Client: The target is a glyoxalase-like domain-containing protein from Acanthopleuribacteraceae: MHQSKLCTLVIDCPPQEFQQAVAFWSHALGRRPPEGADLGKRYVEMEVPVDRIQVLLQQSEDSPAVHLDIETDDVDAEVARLEAAGAERKRQVRTWWVMKAPSGHDFCVVKPQSQDFPAGANQWDGSGE

The starting design is a 70-residue minibinder: QISFEELQRMFARFVRLVREGSDDAQEAARRTKFAALGASEYLKRQGSPDAAEAHRMYLEASQEFLELSH

This is the structural model for those sequences.
Amino acid sequence: MHQSKLCTLVIDCPPQEFQQAVAFWSHALGRRPPEGADLGKRYVEMEVPVDRIQVLLQQSEDSPAVHLDIETDDVDAEVARLEAAGAERKRQVRTWWVMKAPSGHDFCVVKPQSQDFPAGANQWDGSGE
Amino acid sequence: QISFEELQRMFARFVRLVREGSDDAQEAARRTKFAALGASEYLKRQGSPDAAEAHRMYLEASQEFLELSH
């Protein structure tokens, strides 16, 4: 039995374009990094607005993309659940998995990110649900 | 939300756990991030000179948490 939910929209940007991407997406979304944040880091988080979904910009050598992060209290169980639904493991990175959906989209399964986890999370009872 | 003194202790523990490579560092970073965010906002509304330091703690804990969890 475990819980999971969508926690983050991740915008993957090439390192050489990252500073412009931070500026553009801040303008486009009306969200800014916290005052004083170091915008040269691999990850830049936008300020959390009233809708509470995290938006994260990530430096990536891969093609530009947007991917979803699913947070969970049991990464192995969530990965197994999603594999049964047709996802494939792509690679494990530290404590999380990069997966590929049947549609070909990459996404990640991560340990809890949000302040209020497990609030609003789906509960999976191990019966195949 | 916690007092600034409690935040300072929490932050010190988080820094130590990261330096030690502890398995507890990721959760300590997450807890410190949100405690510092709340404390920073509260102290700012109060006009406290501690608000700036709480905000710096938030920035450091948030960045470290992202590095540990991504």

How does it sit?

Consultant: Every structure and outcome here is computed, not measured. On binder helix 2, R30 hydrogen-bonds to the target's S114 backbone, K33 forms a salt bridge with target E45, and F34 rests against target S114 and Q115. Helix 3 runs from the target's P34 loop across its strand residues Y43, E45 and L56 to Q113. Each candidate is compared with the template, the best design so far.

Client: Would you keep the F34Y, S62K candidate or drop it?

Consultant: Either way; predicted binding barely shifts, so the template stays. Y34 preserves the ring, reaches target V50 and hydrogen-bonds to the target's Q113 and Q115 backbone. On helix 3, K62 touches target P34 and E45 but loses serine's hydrogen bond to E45. The changes may cancel.

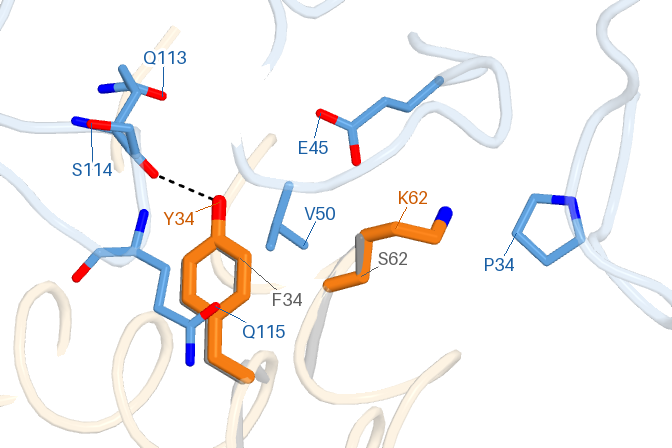
F34Y and S62K near target P34, E45, V50 and Q113 to Q115, with old side chains gray, new ones orange and target residues blue. Throughout, dashed lines are the polar contacts of just the one model drawn; the discussion ignores those that don't recur across predictions.

Client: Claim: Q26E with F65L binds better than the template. Agree or disagree?

Consultant: Disagree; it's predicted to be about equal. On helix 2, Q26 only grazes target T95 and K111, whereas E26 hydrogen-bonds to the first and leans on the second. On helix 3, the smaller L65 loses most of phenylalanine's contact with target Q113.

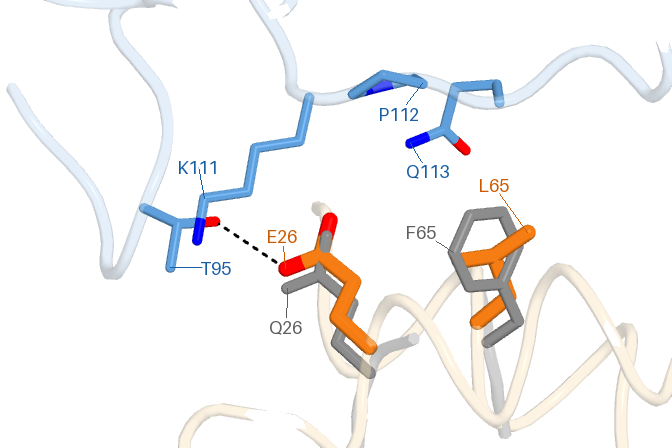
Q26E and F65L beside target T95 and K111 to Q113.

Client: How does predicted affinity change with Q26W and F34L?

Consultant: It falls. W26 settles against target K111 and P112, but L34 keeps only target Q115, and binder R30 loses its bond to target S114. The ring at 34 may help seat that loop.

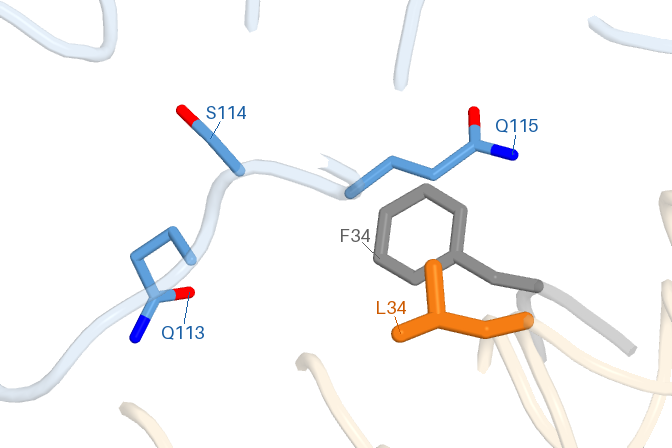
F34L beside target Q113 to Q115.

Client: Does K33F with Q63L help or hurt?

Consultant: It hurts badly in the prediction, leaving no reliable placement. Phenylalanine cannot replace K33's salt bridge to target E45, a plausible cause, though Q63, against target K41, changes too.

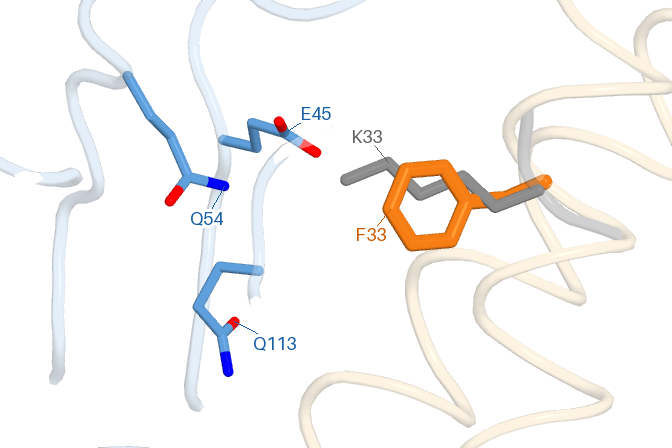
K33F, laid onto the earlier design's pose, near target E45, Q54 and Q113.

Client: Does F65Y with L66I retain, exceed or fall short of the template's binding?

Consultant: It's predicted to retain it. Y65 stays against target Q113 and hydrogen-bonds to the target's P112 backbone. I66 covers target Y43 and L56, as leucine does, and adds E45. The extra contacts bring no clear gain.

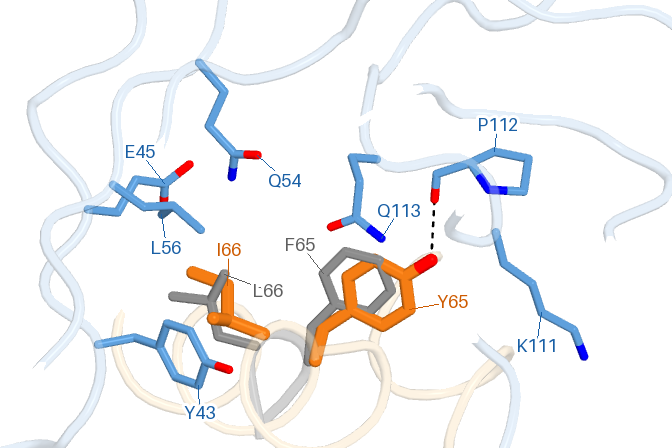
L66I and F65Y among target Y43, E45, L56, P112 and Q113.

Client: Keep or drop R30Q with Q63Y?

Consultant: Either way; modelled binding holds. Q30 trades arginine's bond to the target's S114 backbone for bonds to that of P112 and Q113, so a neutral donor can apparently serve. Y63 touches target Y43 as well as K41.

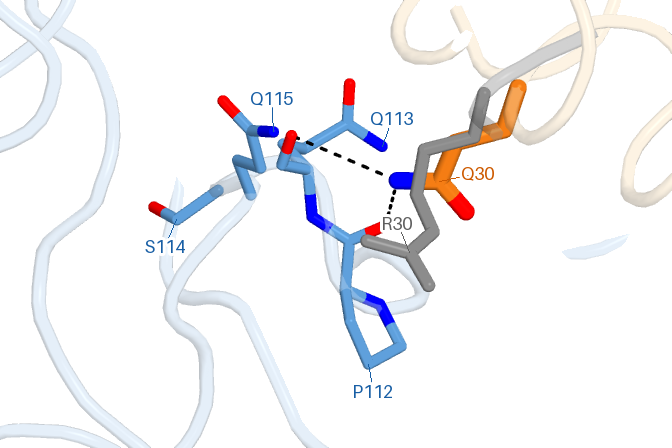
R30Q beside target P112 to Q115.

Client: Suppose I claim Q26E with A39L beats the template.

Consultant: I disagree; the prediction is about equal. This time E26 merely brushes target T95 and K111, so its earlier hydrogen bond looks unreliable. Position 39, on helix 2, has no lasting target contact with either residue.

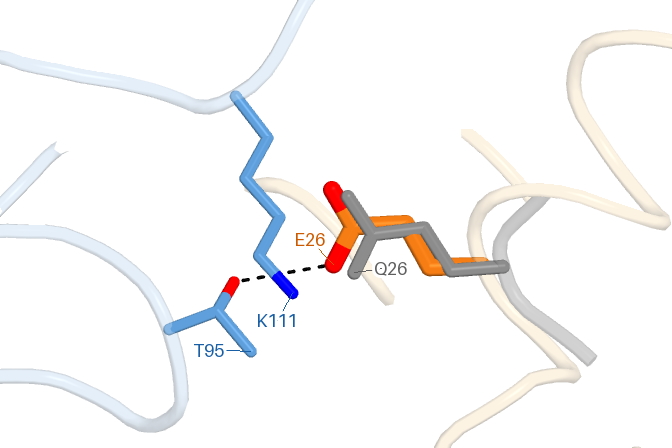
Q26E near target T95 and K111.

Client: Describe the change in predicted affinity from Q26L and F34Q.

Consultant: Predicted affinity falls. L26 lies closer against target T95 and K111, but Q34 lets go of target S114, keeping only Q115. That again suggests the ring matters, although hydrophobic residues at 26 could share the blame.

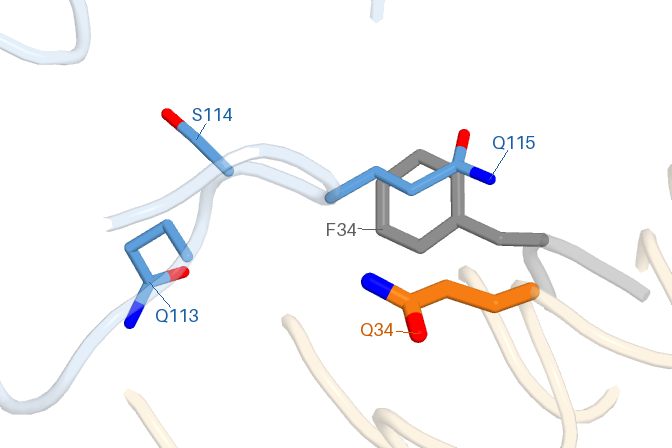
F34Q beside target Q113 to Q115.

Client: Do R30L, K33L and F65W help or hurt?

Consultant: They hurt greatly, with no dependable complex predicted. The leucines can make neither the hydrogen bond to target S114 nor the salt bridge to target E45, and W65 adds bulk by target Q113. Their separate effects are unknown.

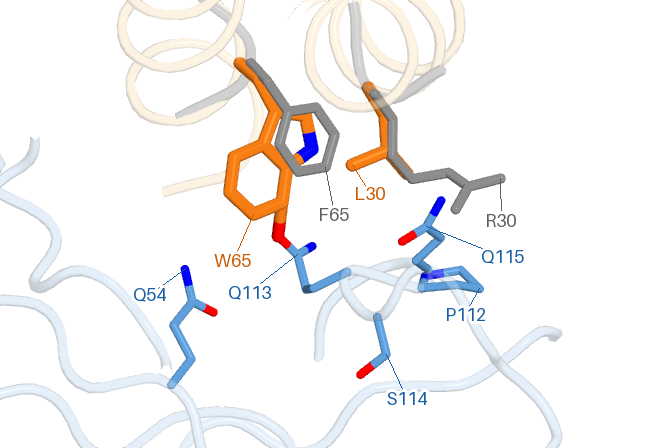
R30L and F65W near target Q54 and P112 to Q115.

Client: How does E67N with L68Q measure up to the template?

Consultant: It retains the predicted binding. Near the end of helix 3, N67 loosens glutamate's contact with target Y43, while Q68, like leucine, only skims target R94 to W96. Binder F34 and L37 pick up target V48. Neither replaced side chain seems essential.

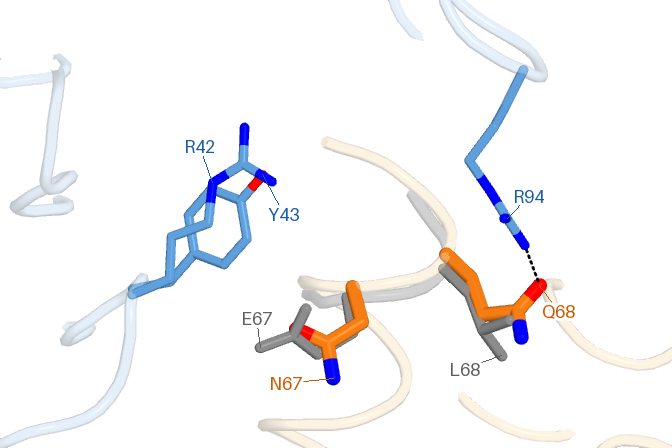
E67N and L68Q near target R42, Y43 and R94.

Client: Would you keep F65D, L66H and L68T?

Consultant: Drop them; predicted binding suffers severely, and the placement becomes uncertain. Three hydrophobic side chains turn polar, including those against target Q113, Y43 and L56. Losing that nonpolar surface is a likely explanation.

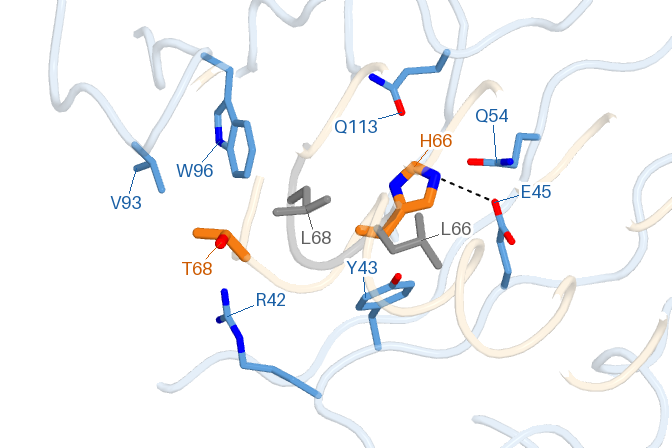
L66H and L68T near target Y43, E45, V93, W96 and Q113.

Client: Claim: G38E with F65M is the better binder. Agree?

Consultant: Agree, it's predicted to bind better and becomes the template. On helix 2, E38 hydrogen-bonds to target Q115, where glycine offers nothing. M65 keeps the contact with target Q113. Binder Q26 and R30 also gain backbone bonds to target P112 and Q115, respectively, perhaps because flexible methionine lets that loop sit closer.

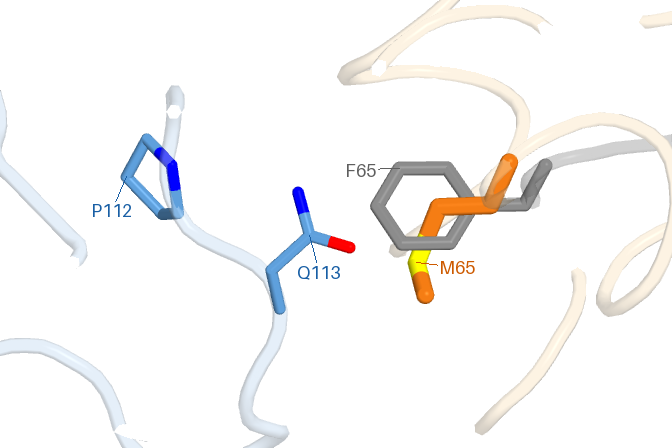
F65M beside target P112 and Q113.

Client: What happens to predicted affinity with E38G and Q63D?

Consultant: It holds steady, so the template keeps E38 and Q63. The bond to target Q115 disappears, while D63 adds a salt bridge to target K41. Either E38 contributes little or the bridge makes up for it.

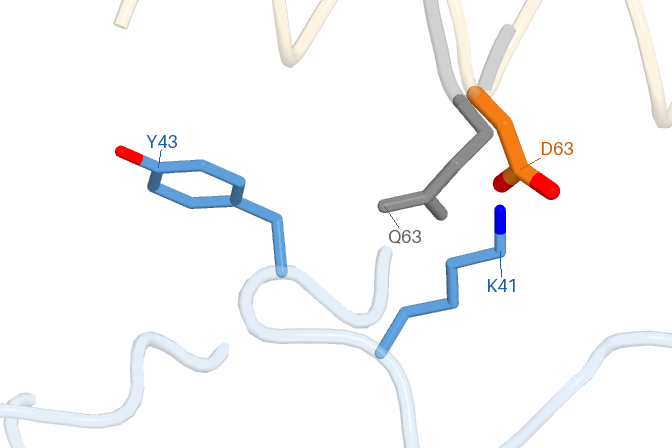
Q63D beside target K41 and Y43.

Client: R30E, F34L and L59M: help or hurt?

Consultant: They hurt heavily; the prediction finds no trustworthy pose. Glutamate cannot donate arginine's hydrogen bonds to the target's S114 and Q115 backbone, and the neighbouring ring goes too. M59 also alters the contact with target P34, G36 and A37, so no single edit can be blamed.

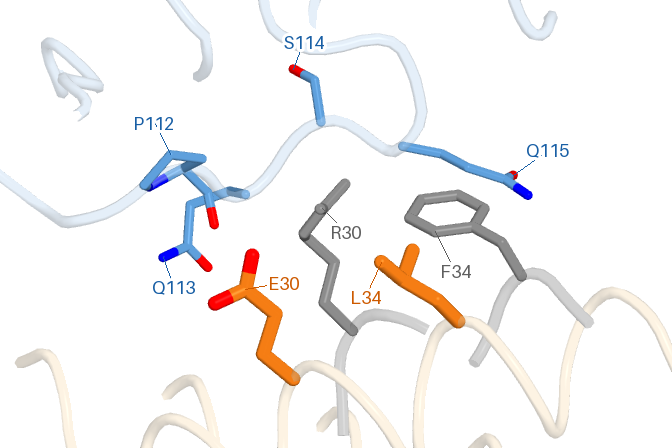
R30E and F34L beside target P112 to Q115.

Client: Does the V15A, Q63Y, L66Y candidate retain, exceed or fall short of the template's binding?

Consultant: It exceeds it in the prediction, and all three edits carry forward. Y63 adds target Y43 to its K41 contact. Y66 covers target Y43, E45 and L56 like leucine, and its hydroxyl bonds to E45, as binder Y58 now does. Position 15, on helix 1, stays clear of the target. Since Q63Y brings no gain alongside R30Q, Y66 is a tempting but unproven explanation.

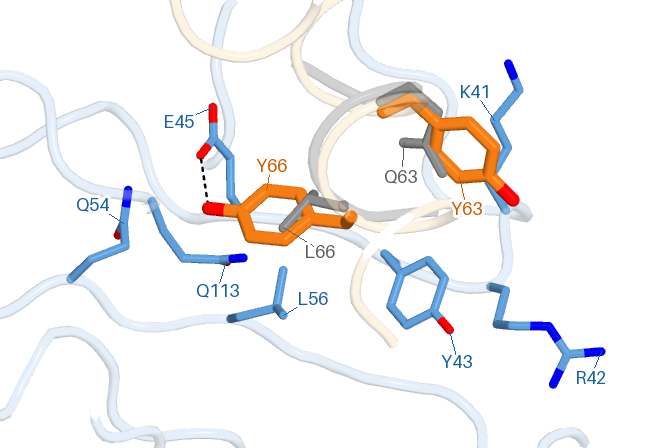
L66Y and Q63Y among target K41, Y43, E45 and L56.

Client: Keep or drop R30S with K33R?

Consultant: Drop it; modelled binding suffers greatly. R33 preserves the salt bridge to target E45, but S30 hardly reaches target P112 and Q113 and loses the S114 bond. Serine is probably too short.

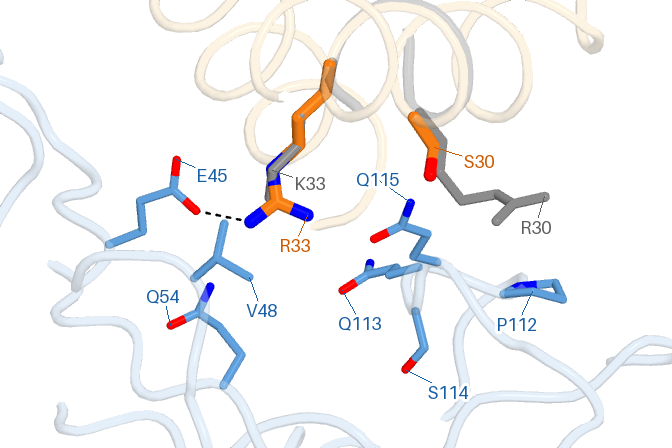
R30S and K33R near target E45 and P112 to Q115.

Client: Claim: M65N with L68S improves on the template.

Consultant: Disagree; it's predicted to bind worse. N65 swaps methionine's packing against target Q113 for a hydrogen bond, and S68 remains marginal near target R94 and W96. Position 65 may prefer nonpolar bulk.

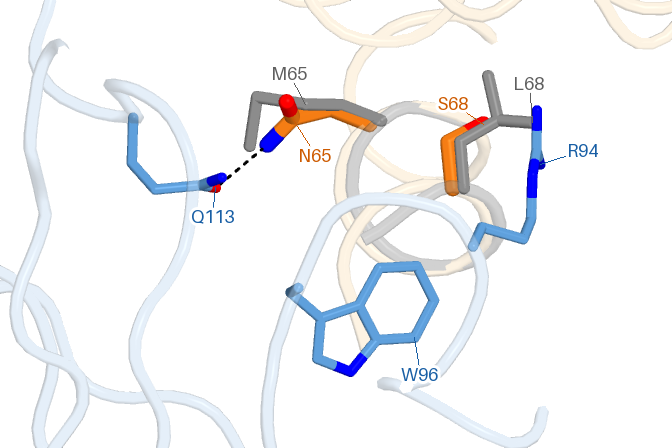
L68S and M65N near target R94, W96 and Q113.

Client: Describe the predicted affinity after F34V, L68E and S69E.

Consultant: It falls sharply, and the binder shifts. V34 loses target V48 and S114. E68 meets target R94, but E69 gives up serine's hydrogen bonds with target W96 and Q113, perhaps being too large. Binder Y63 and E67 also leave target Y43.

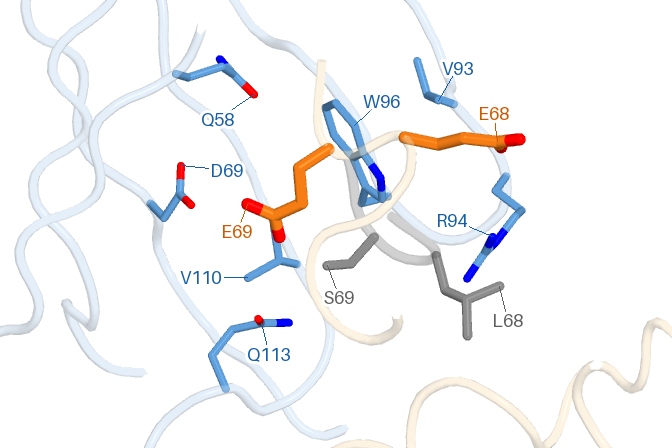
S69E and L68E, with the old binder laid onto the new pose, near target Q58, R94, W96 and Q113.

Client: Does Q26D with E41K help or hurt?

Consultant: It helps in the prediction, making this the template. D26 exchanges glutamine's bond to the target's P112 backbone for a salt bridge with target K111. Binder position 41, on helix 2, makes no persistent contact, though its charge reversal could contribute. The longer E26 forms no such bridge in earlier candidates, so geometry may matter alongside charge.

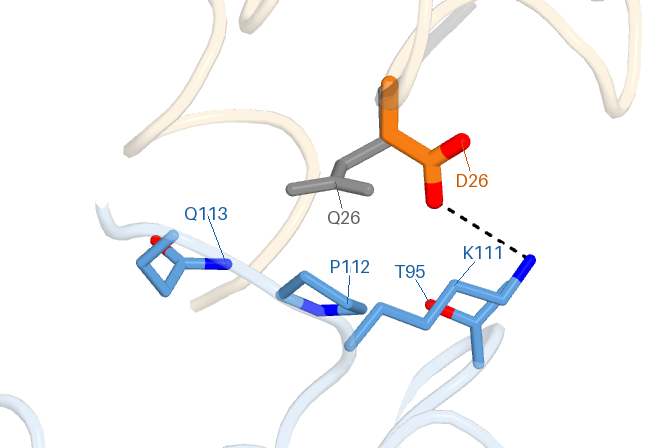
Q26D beside target T95 and K111 to Q113.

Client: Which design is best overall?

Consultant: That one, carrying V15A, Q26D, G38E, E41K, Q63Y, F65M and L66Y. It has a confidently modelled interface and is predicted to bind far better than the start: QISFEELQRMFARFARLVREGSDDADEAARRTKFAALEASKYLKRQGSPDAAEAHRMYLEASYEMYELSH

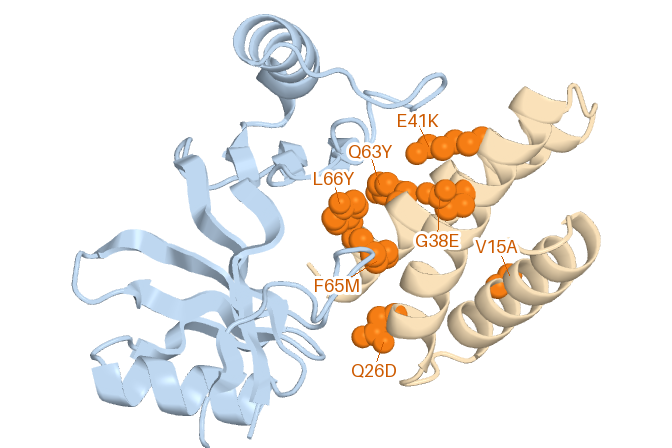
The final complex, with the target pale blue, the binder pale orange and side chains that differ from the start as orange spheres.

Client: So what does this target want?

Consultant: On helix 2, the predictions favor a long hydrogen-bond donor at 30 and an aromatic ring at 34, both against the target's P112 to Q115 loop. They favor a positive charge at 33 for target E45, and aspartate at 26 for target K111.

On helix 3, they favor nonpolar bulk at 65, notably methionine, against target Q113, and tyrosines at 63 and 66 around target Y43, with Y66 also bonding to E45. Serine suits 69, while binder H55, Y58 and L59 hold the target's P34 loop.

Edits come in groups, so these preferences are inferences. They argue against short, acidic or greasy residues at 30, losing the charge at 33 or the ring at 34, small polar residues at 65, and glutamate at 69.